Side-chain replacements in a minibinder for DNA polymerase III subunit chi

The target is DNA polymerase III subunit chi.

Target sequence: MAEPCQVDFYVLADADQSAERLACRLALMAWEQGYTAMLLTGSEQQARQIDDLLWESPPDRFLPHGRAGDDGPEAVTVGTADELTAGCGDVIINLSPDPVPEPGRFRRLLEFVPANDRERRRSREKFRHYRDQGLEPASHSIGRQ

Starting binder sequence: SAQRRRAAAPVQAFFARKAERGRLTAYIRRKSRKKLVRLLGLSEDEVDAMLDELEREGYRRRR

The two are predicted to dock like this:
């Protein structure tokens, strides 16, 4: 009895907040808890940008990571949808513009809602998409502190 | 310090794995050394020397 995939939308209230930096922090937290995680991006260029960001952020921590689809040992990977496999692991962290395909493969699916109208509209479409597949997405407001 | 020793082992293991697969040089080419200077308490020259040694050791292990 596998539990259904838990889908969480992180709603950023402030334009100064970065979905990408939050995603990297959540990947670090997953790694610290012993989970595997993949950061899913919409393009090879975005994957390279996220790889650079995982290197830099947070500045006081180090997160071992690799490229999805490589035959490497890292628990945290970055890649595109073409690199998803049946055994992709525990957590999928979606930075791509598209919904995660076959979300039931994962224990958790993380989505981000940056503070702008286009991304909020896209996120509402993703929320509906997951709900239409029988998932129960939840939203979490991320405030300034 | 104990914090630096804790940080050094995961860093060295990560780079050793990349060097053994022939990927360390390409990976690190675009990365600022500032992160490693802070985490390890080394100068940039010392970081570069560490990375060079790991790359050499990885090459020997591949061949």
């Amino acid at each position: 009895m596998a539990e259904p995939c838990q889908v969480d939308f992180y709603v950023l209230a402030d334009a100064d907040q970065s979905a990408e930096r939050l995603a990297c922090r959540l990947a670090l937290m997953a790694w610290e808890q012993g989970y595997t995680a993949m950061l899913l991006t919409g393009s090879e260029q975005q994957a390279r940008q996220i790889d650079d960001l995982l290197w830099e952020s947070p500045p006081d921590r180090f997160l071992p990571h690799g490229r999805a689809g490589d035959d490497g040992p890292e628990a945290v990977t970055v890649g595109t949808a073409d690199e998803l496999t049946a055994g992709c692991g525990d957590v999928i962290i979606n930075l791509s513009p598209d919904p995660v395909p076959e979300p039931g493969r994962f224990r958790r699916l993380l989505e981000f809602v940056p503070a702008n109208d286009r991304e909020r509209r896209r996120s509402r479409e993703k929320f509906r998409h997951y709900r239409d597949q029988g998932l129960e997405p939840a939203s979490h407001s991320i405030g300034r502190q | 310090s104990a914090q630096r020793r804790r940080a050094a082992a995961p860093v060295q293991a990560f780079f050793a794995r990349k060097a053994e697969r022939g990927r360390l040089t390409a990976y690190i080419r675009r990365k600022s050394r500032k992160k490693l200077v802070r985490l390890l308490g080394l100068s940039e020259d010392e970081v570069d020397a560490m990375l060079d040694e790991l790359e050499r050791e990885g090459y020997r292990r591949r061949r």

All structures and binding effects described here come from computation rather than experiment.

The first design combines R21Q in the binder's first helix with L39F in its second. R21 grazes the target's D71 and G72, while L39 rests against the target's D60, R61 and F62. The design scores below the starting sequence, which remains the parent sequence. No reliable bound arrangement emerges. A rigid ring may fit poorly where leucine sat, but either replacement could be responsible.

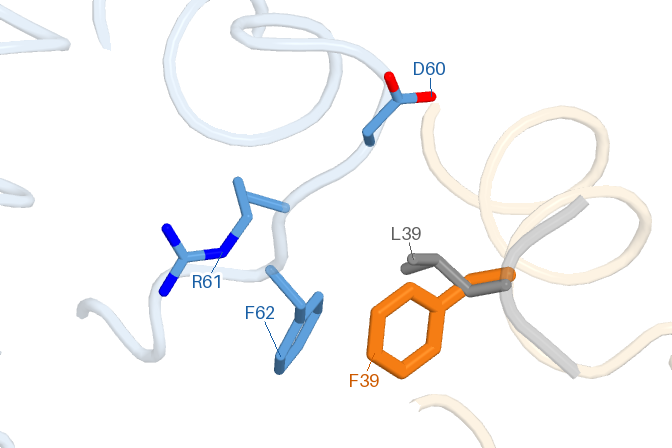
L39F overlaid on the parent's pose, with the old side chain gray, the new one orange and target residues D60, R61 and F62 blue. The close-ups each come from a single predicted structure, whose polar contacts are dashed; the text counts only contacts that most of the models share.

L36I alters a second-helix leucine that lies against the target's W55. This design is predicted to bind more weakly than the parent sequence, and its placement on the target is uncertain. Isoleucine matches leucine in size and is similarly hydrophobic, but it branches closer to the backbone, so the cost probably comes from its shape or its lower preference for helices.

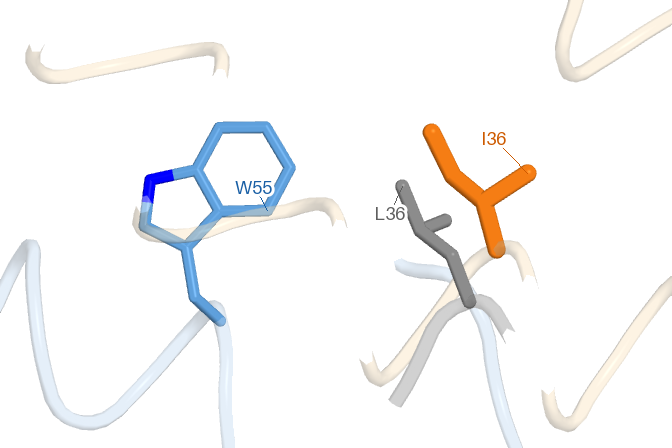
L36I beside the target's W55.

R21K exchanges one positive side chain for another where the first helix brushes the target's D71 and G72. Predicted binding is essentially unchanged, and the parent sequence keeps its arginine. The lysine forms hydrogen bonds to the backbone of both residues. Such bonds may bring little net benefit when they merely replace bonds to water.

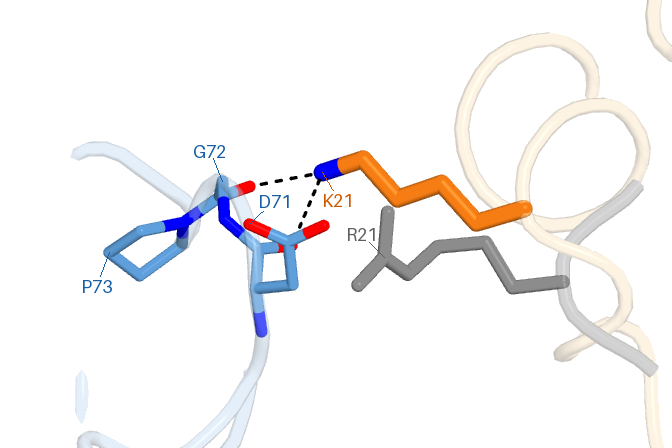
R21K with the target's D71, G72 and P73.

The next design pairs R17M with L39Q. In the first helix, R17 touches the target's P73 and forms a salt bridge with its E74, while L39 covers the target's D60 to F62. The pair scores below the parent sequence and yields no dependable model of the complex. Methionine cannot form the salt bridge, and glutamine puts a polar amide at a packing position, so either could explain the decline.

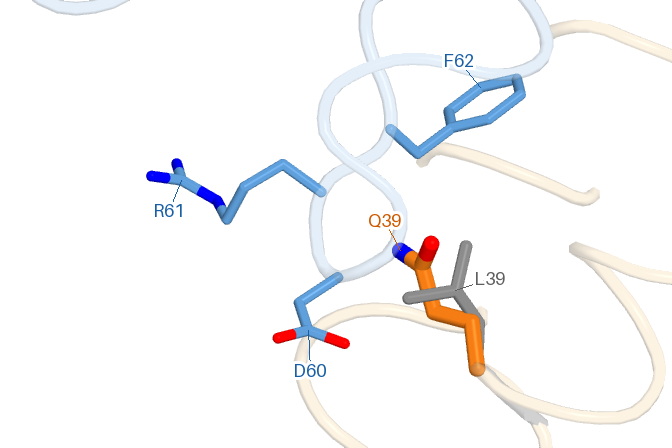
L39Q overlaid on the parent's pose near the target's D60, R61 and F62.

S32A removes the hydroxyl from a second-helix serine in marginal contact with the target's W55 and E56. The design is predicted to bind far more tightly and becomes the parent sequence. A32 itself only skims W55. Elsewhere, the binder's K35 gains a hydrogen bond to the backbone of the target's P59, and the binder's I28 loses contact with W55. These small shifts hardly explain so large a gain. Alanine may stabilize the helix, or spare it the cost of holding a hydroxyl beside a largely nonpolar ring.

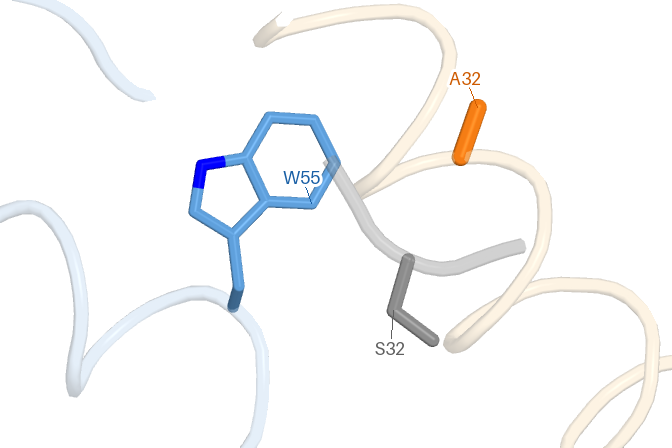
S32A beside the target's W55, with the earlier binder overlaid on the new pose.

F14R is then combined with A32S, which restores the serine near the target's W55. F14 projects from the first helix against the target's W55, F62, P64 and E74. This design scores far below the parent sequence and cannot be placed with confidence. Undoing the alanine could account for much of the loss. A charge among aromatic and proline rings is probably unfavorable too, although its effect is not isolated.

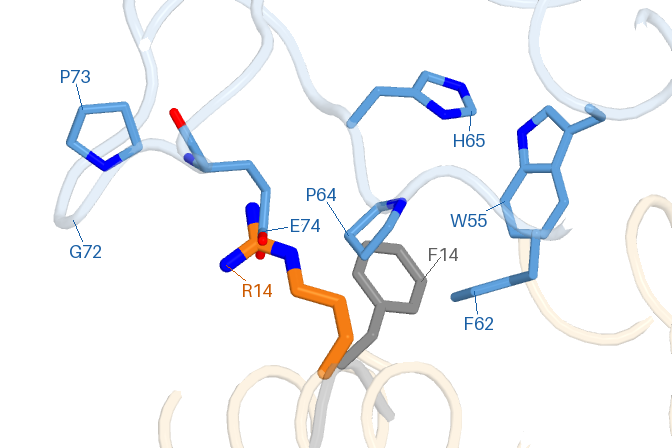
F14R overlaid on the parent's pose among the target's W55, F62, P64, H65, G72, P73 and E74.

Q3H and V11F both fall in the first helix, where Q3 has no lasting contact and V11 meets the target's F62. Together they score below the parent sequence. H3 remains free and F11 still meets F62, but the binder's F15 loses the target's W55 and F62, and the binder's L39 also loses F62. The larger ring may displace its neighbors, outweighing gains that include a salt bridge from the binder's R23 to the target's D71.

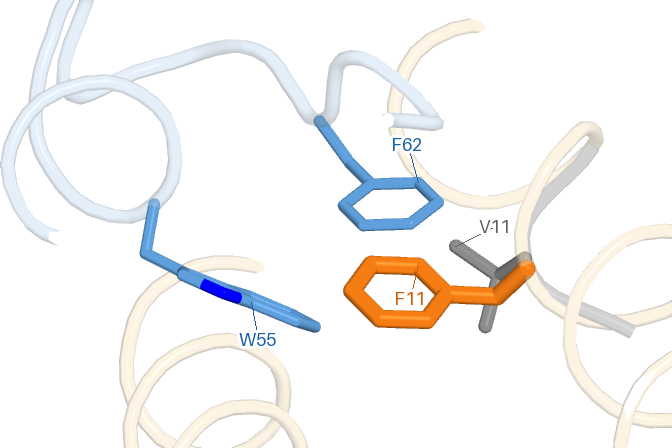
V11F with the target's W55 and F62.

Another design joins R17M to R38Y. R17 pairs with the target's E74, and R38, in the second helix, lightly touches the target's W55, E56 and P59. The binder is predicted to bind more weakly than the parent sequence. M17 lies against the target's P73, Y38 just reaches the target's P59 and D60, and the binder's K18 takes over the bridge to E74. Removing positive charge near an acidic surface may be the cost, but the two replacements cannot be separated.

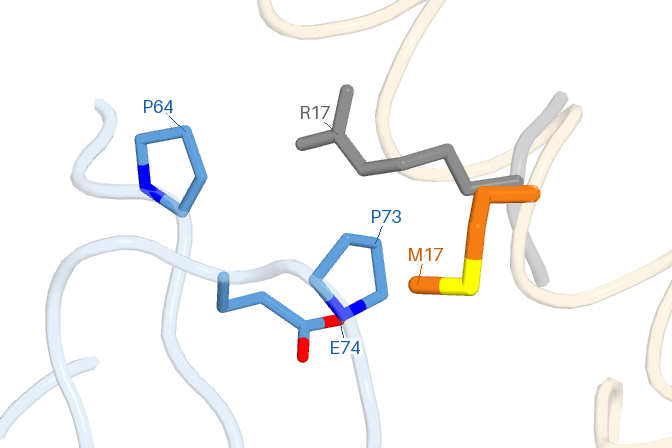
R17M with the target's P64, P73 and E74.

K31R and L39M are conservative replacements in the second helix. K31 lies along the target's W55 and forms a salt bridge with its D52, while L39 sits on the target's D60 to F62. The result scores below the parent sequence. M39 keeps the same partners, and R31 stays on W55 but trades the salt bridge for a hydrogen bond to the backbone of D52. Lysine's reach may suit that charge pair better, though the more flexible methionine could also contribute.

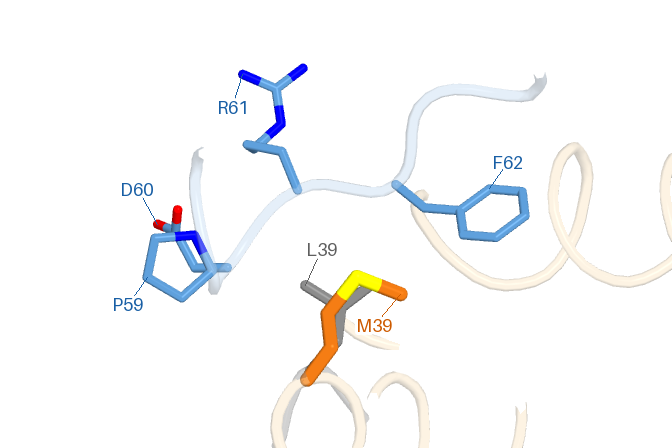
L39M with the target's P59, D60, R61 and F62.

F15Y and K18F change the first helix, where F15 contacts the target's W55 and F62 and K18 sits at the fringe of its E74. The design is predicted to bind far more weakly than the parent sequence. With no trustworthy bound structure, the cause is open. The tyrosine hydroxyl may lack a partner among the aromatic rings, and phenylalanine removes a positive charge near E74.

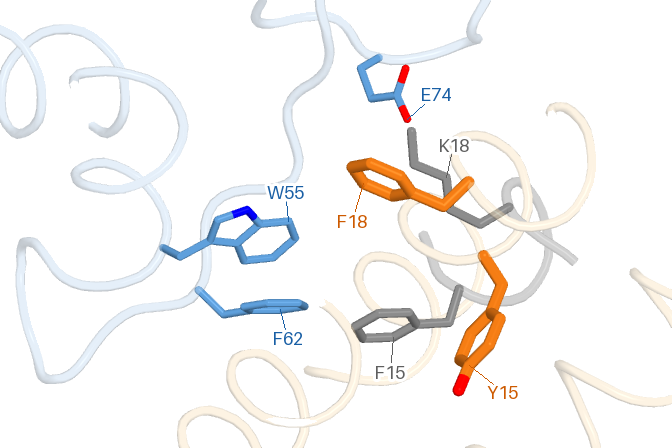
F15Y and K18F with the target's W55, F62 and E74.

Q3R places a positive charge early in the first helix, where glutamine makes no consistent contact. The design scores about level with the parent sequence and is not carried forward. R3 just reaches the target's D60, and the binder's R23 bridges to the target's D71. These contacts are presumably too loose or too exposed to matter much.

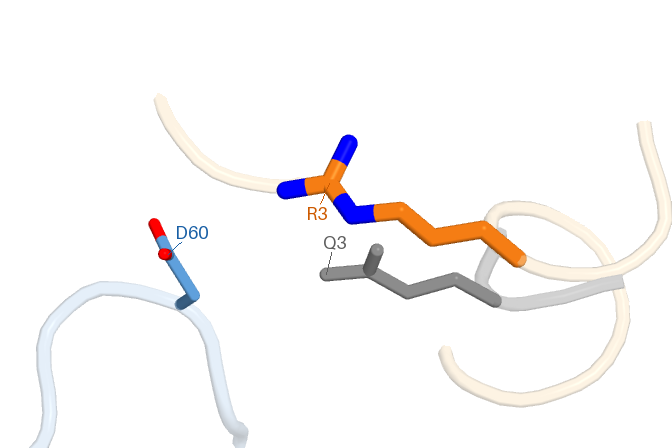
Q3R near the target's D60.

V11I comes next, together with K35L. V11 touches the target's F62. From the second helix, K35 lies against the target's W55 and F62 and donates hydrogen bonds to the backbone of its W55, P58, P59 and R61. This combination scores far below the parent sequence. Both new residues contact F62, but those hydrogen bonds vanish, as do several packing contacts of the first helix. The likeliest cause is that leucine has nothing to offer the carbonyl oxygens that surrounded lysine's ammonium group.

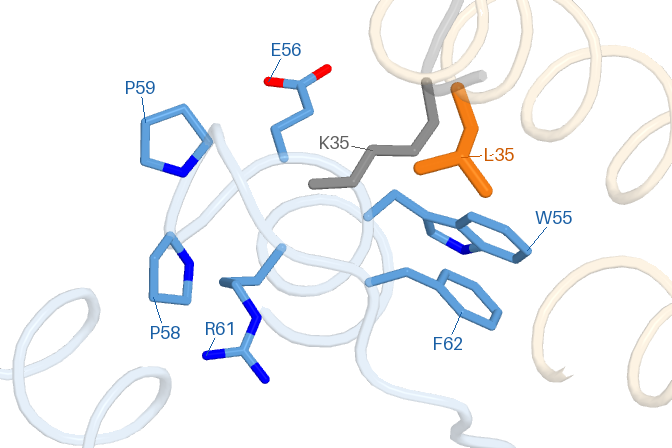
K35L with the target's W55, E56, P58, P59, R61 and F62.

F15W and K31W put a tryptophan in each helix. Both original residues touch the target's W55, with F15 also meeting its F62 and K31 pairing with its D52. Predicted binding is much weaker than for the parent sequence, and the binder finds no well-defined position. The bulky rings may crowd W55, and the salt bridge from position 31 is no longer possible.

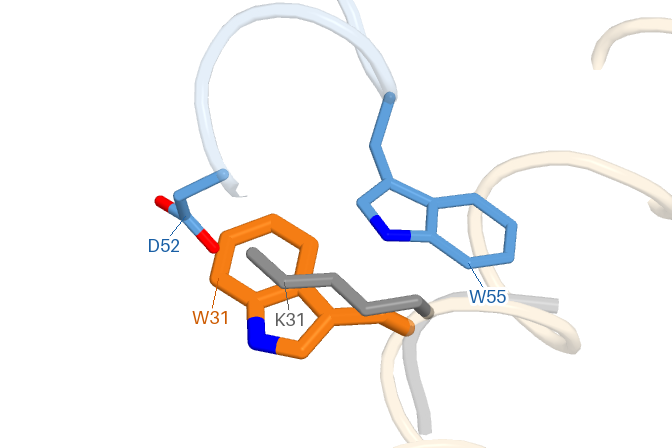
The binder's K31W overlaid on the parent's pose beside the target's D52 and W55.

In the following design, F15Y accompanies L39Y. F15 contacts the target's W55 and F62, and L39 its D60, R61 and F62. The two tyrosines score far below the parent sequence. Y15 retains only W55 and Y39 only F62, while other contacts rearrange, with the binder's P10 leaving the target's W31 and the binder's F14 and K18 reaching the target's H65. This suggests that the binder shifts to accommodate the larger, more polar side chains.

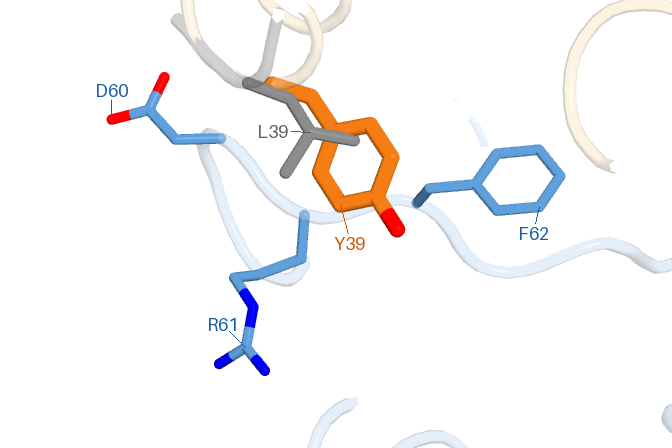
L39Y with the target's D60, R61 and F62, the earlier binder overlaid on the new pose.

Y27N and K31F alter adjacent turns of the second helix. Y27 forms a hydrogen bond with the target's D52, and K31 pairs with the same aspartate while lying along the target's W55. The design is predicted to bind far more weakly than the parent sequence. N27 scarcely reaches D52, F31 rests against D52 and W55, and the binder's K35 loses its packing against the target's W55 and F62. A phenyl ring is probably poor compensation for the polar partners the aspartate has lost.

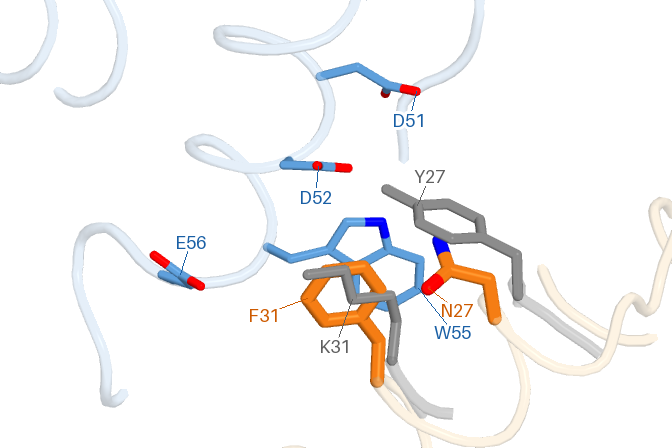
Y27N and K31F with the target's D51, D52, W55 and E56.

Y27R is paired with R29Y, also in the second helix. Y27 has its hydrogen bond to the target's D52, whereas R29 makes no persistent contact. The design scores above the parent sequence and takes its place. R27 forms salt bridges with the target's D51 and D52, and Y29 stays clear of the interface. Among other shifts, the binder's R23 bridges to the target's D71 and A32 settles against the target's W55, while the binder's F15 loses its aromatic contacts. A long, positive side chain beside adjacent aspartates is the most plausible source of the gain, although Y29 could act indirectly.

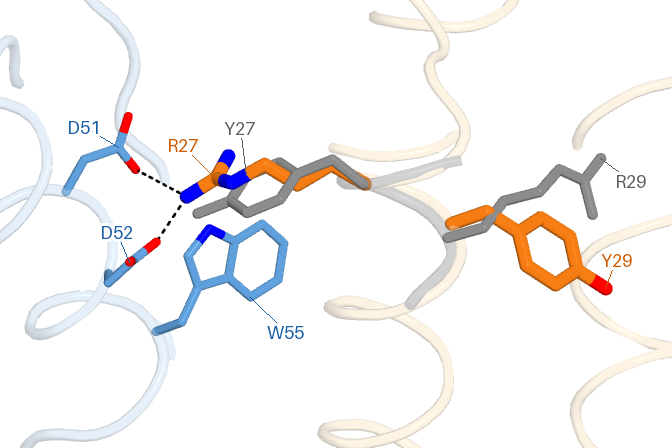
Y27R and R29Y with the target's D51, D52 and W55.

On this parent sequence, P10I is combined with R38Q. P10, in the first helix, touches the target's W31 and P64, while R38 lies against the target's P59 and bonds to its backbone. The design is predicted to bind more tightly, and both replacements are carried forward. I10 keeps proline's partners and adds the target's F62. Nearby, the binder's Q3 meets the target's R61, and its R4 forms a salt bridge with the target's D60. Q38 has no stable contact, and the binder's K35 lets go of P59 and F62. Isoleucine may both fill the hydrophobic surface and allow a more regular helix than proline, though its share of the gain is not isolated.

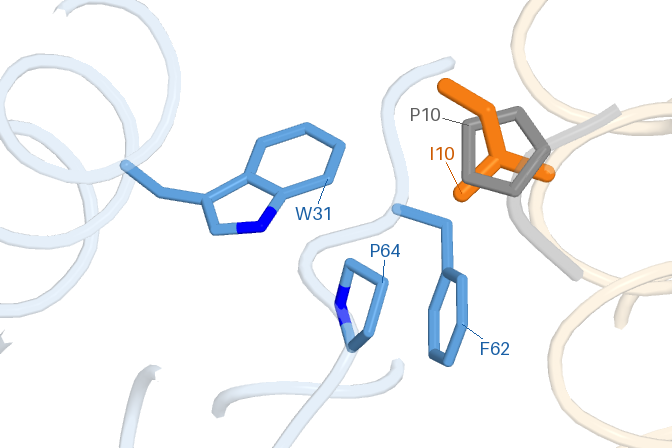
P10I with the target's W31, F62 and P64.

K35F replaces the lysine that now lies on the target's W55 and forms hydrogen bonds to the backbone of its W55 and R61. This single replacement scores far below the parent sequence and leaves no credible bound arrangement. Together with the earlier design containing K35L, it suggests that hydrophobic bulk cannot stand in for a charged hydrogen-bond donor here.

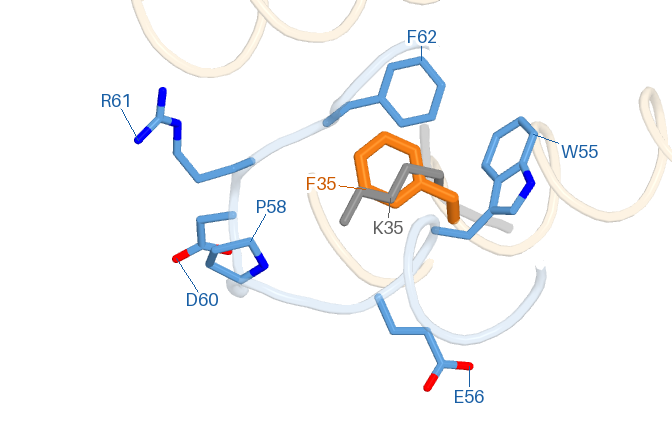
K35F overlaid on the parent's pose among the target's W55, E56, P58, D60, R61 and F62.

K34E reverses the charge of the neighboring second-helix lysine, which only grazes the target's E56. The design scores about the same as the parent sequence, and the replacement is not kept. E34 makes no sustained contact, so this position probably lies too far toward the solvent for its charge to matter.

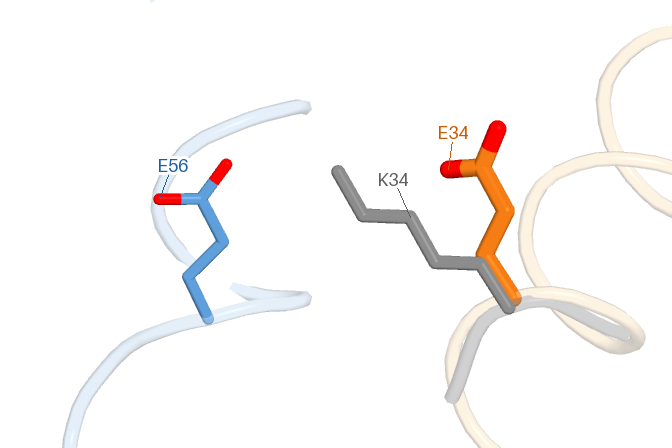
K34E near the target's E56.

The best design overall carries P10I, Y27R, R29Y, S32A and R38Q. It is predicted to bind far more tightly than the starting sequence, and its interface is modelled with confidence.

Final binder sequence: SAQRRRAAAIVQAFFARKAERGRLTARIYRKARKKLVQLLGLSEDEVDAMLDELEREGYRRRR

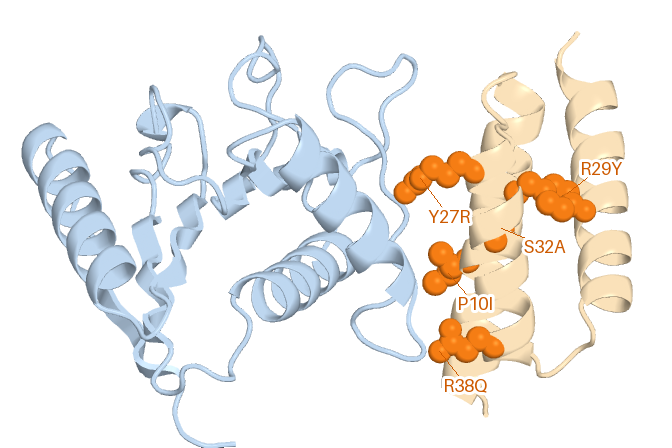
The whole final complex, with the target pale blue, the binder pale orange and side chains that differ from the start as orange spheres.

The predictions favor a binder that covers the target's W31, W55, F62 and P64 with closely fitting nonpolar side chains. The binder's I10, V11 and F14 supply these from the first helix. In the second, alanine is strongly preferred to serine at position 32, and leucine is preferred to isoleucine at 36. Position 35 favors lysine, which can lie on W55 while donating hydrogen bonds to the target's backbone. Around this center, the model places positive binder residues against the target's acids: R27 with D51 and D52, K31 with D52, R17 and K18 with E74, R23 with D71, and R4 with D60.

The predictions disfavor hydrophobic replacements for the binder's K35. On the less direct evidence of paired replacements, they also disfavor larger rings at binder positions 11 and 15, a charge at 14, replacing the leucine at 39, and losing the salt bridges at 17 and 31. The replacements tested singly at peripheral positions 3, 21 and 34 make little predicted difference.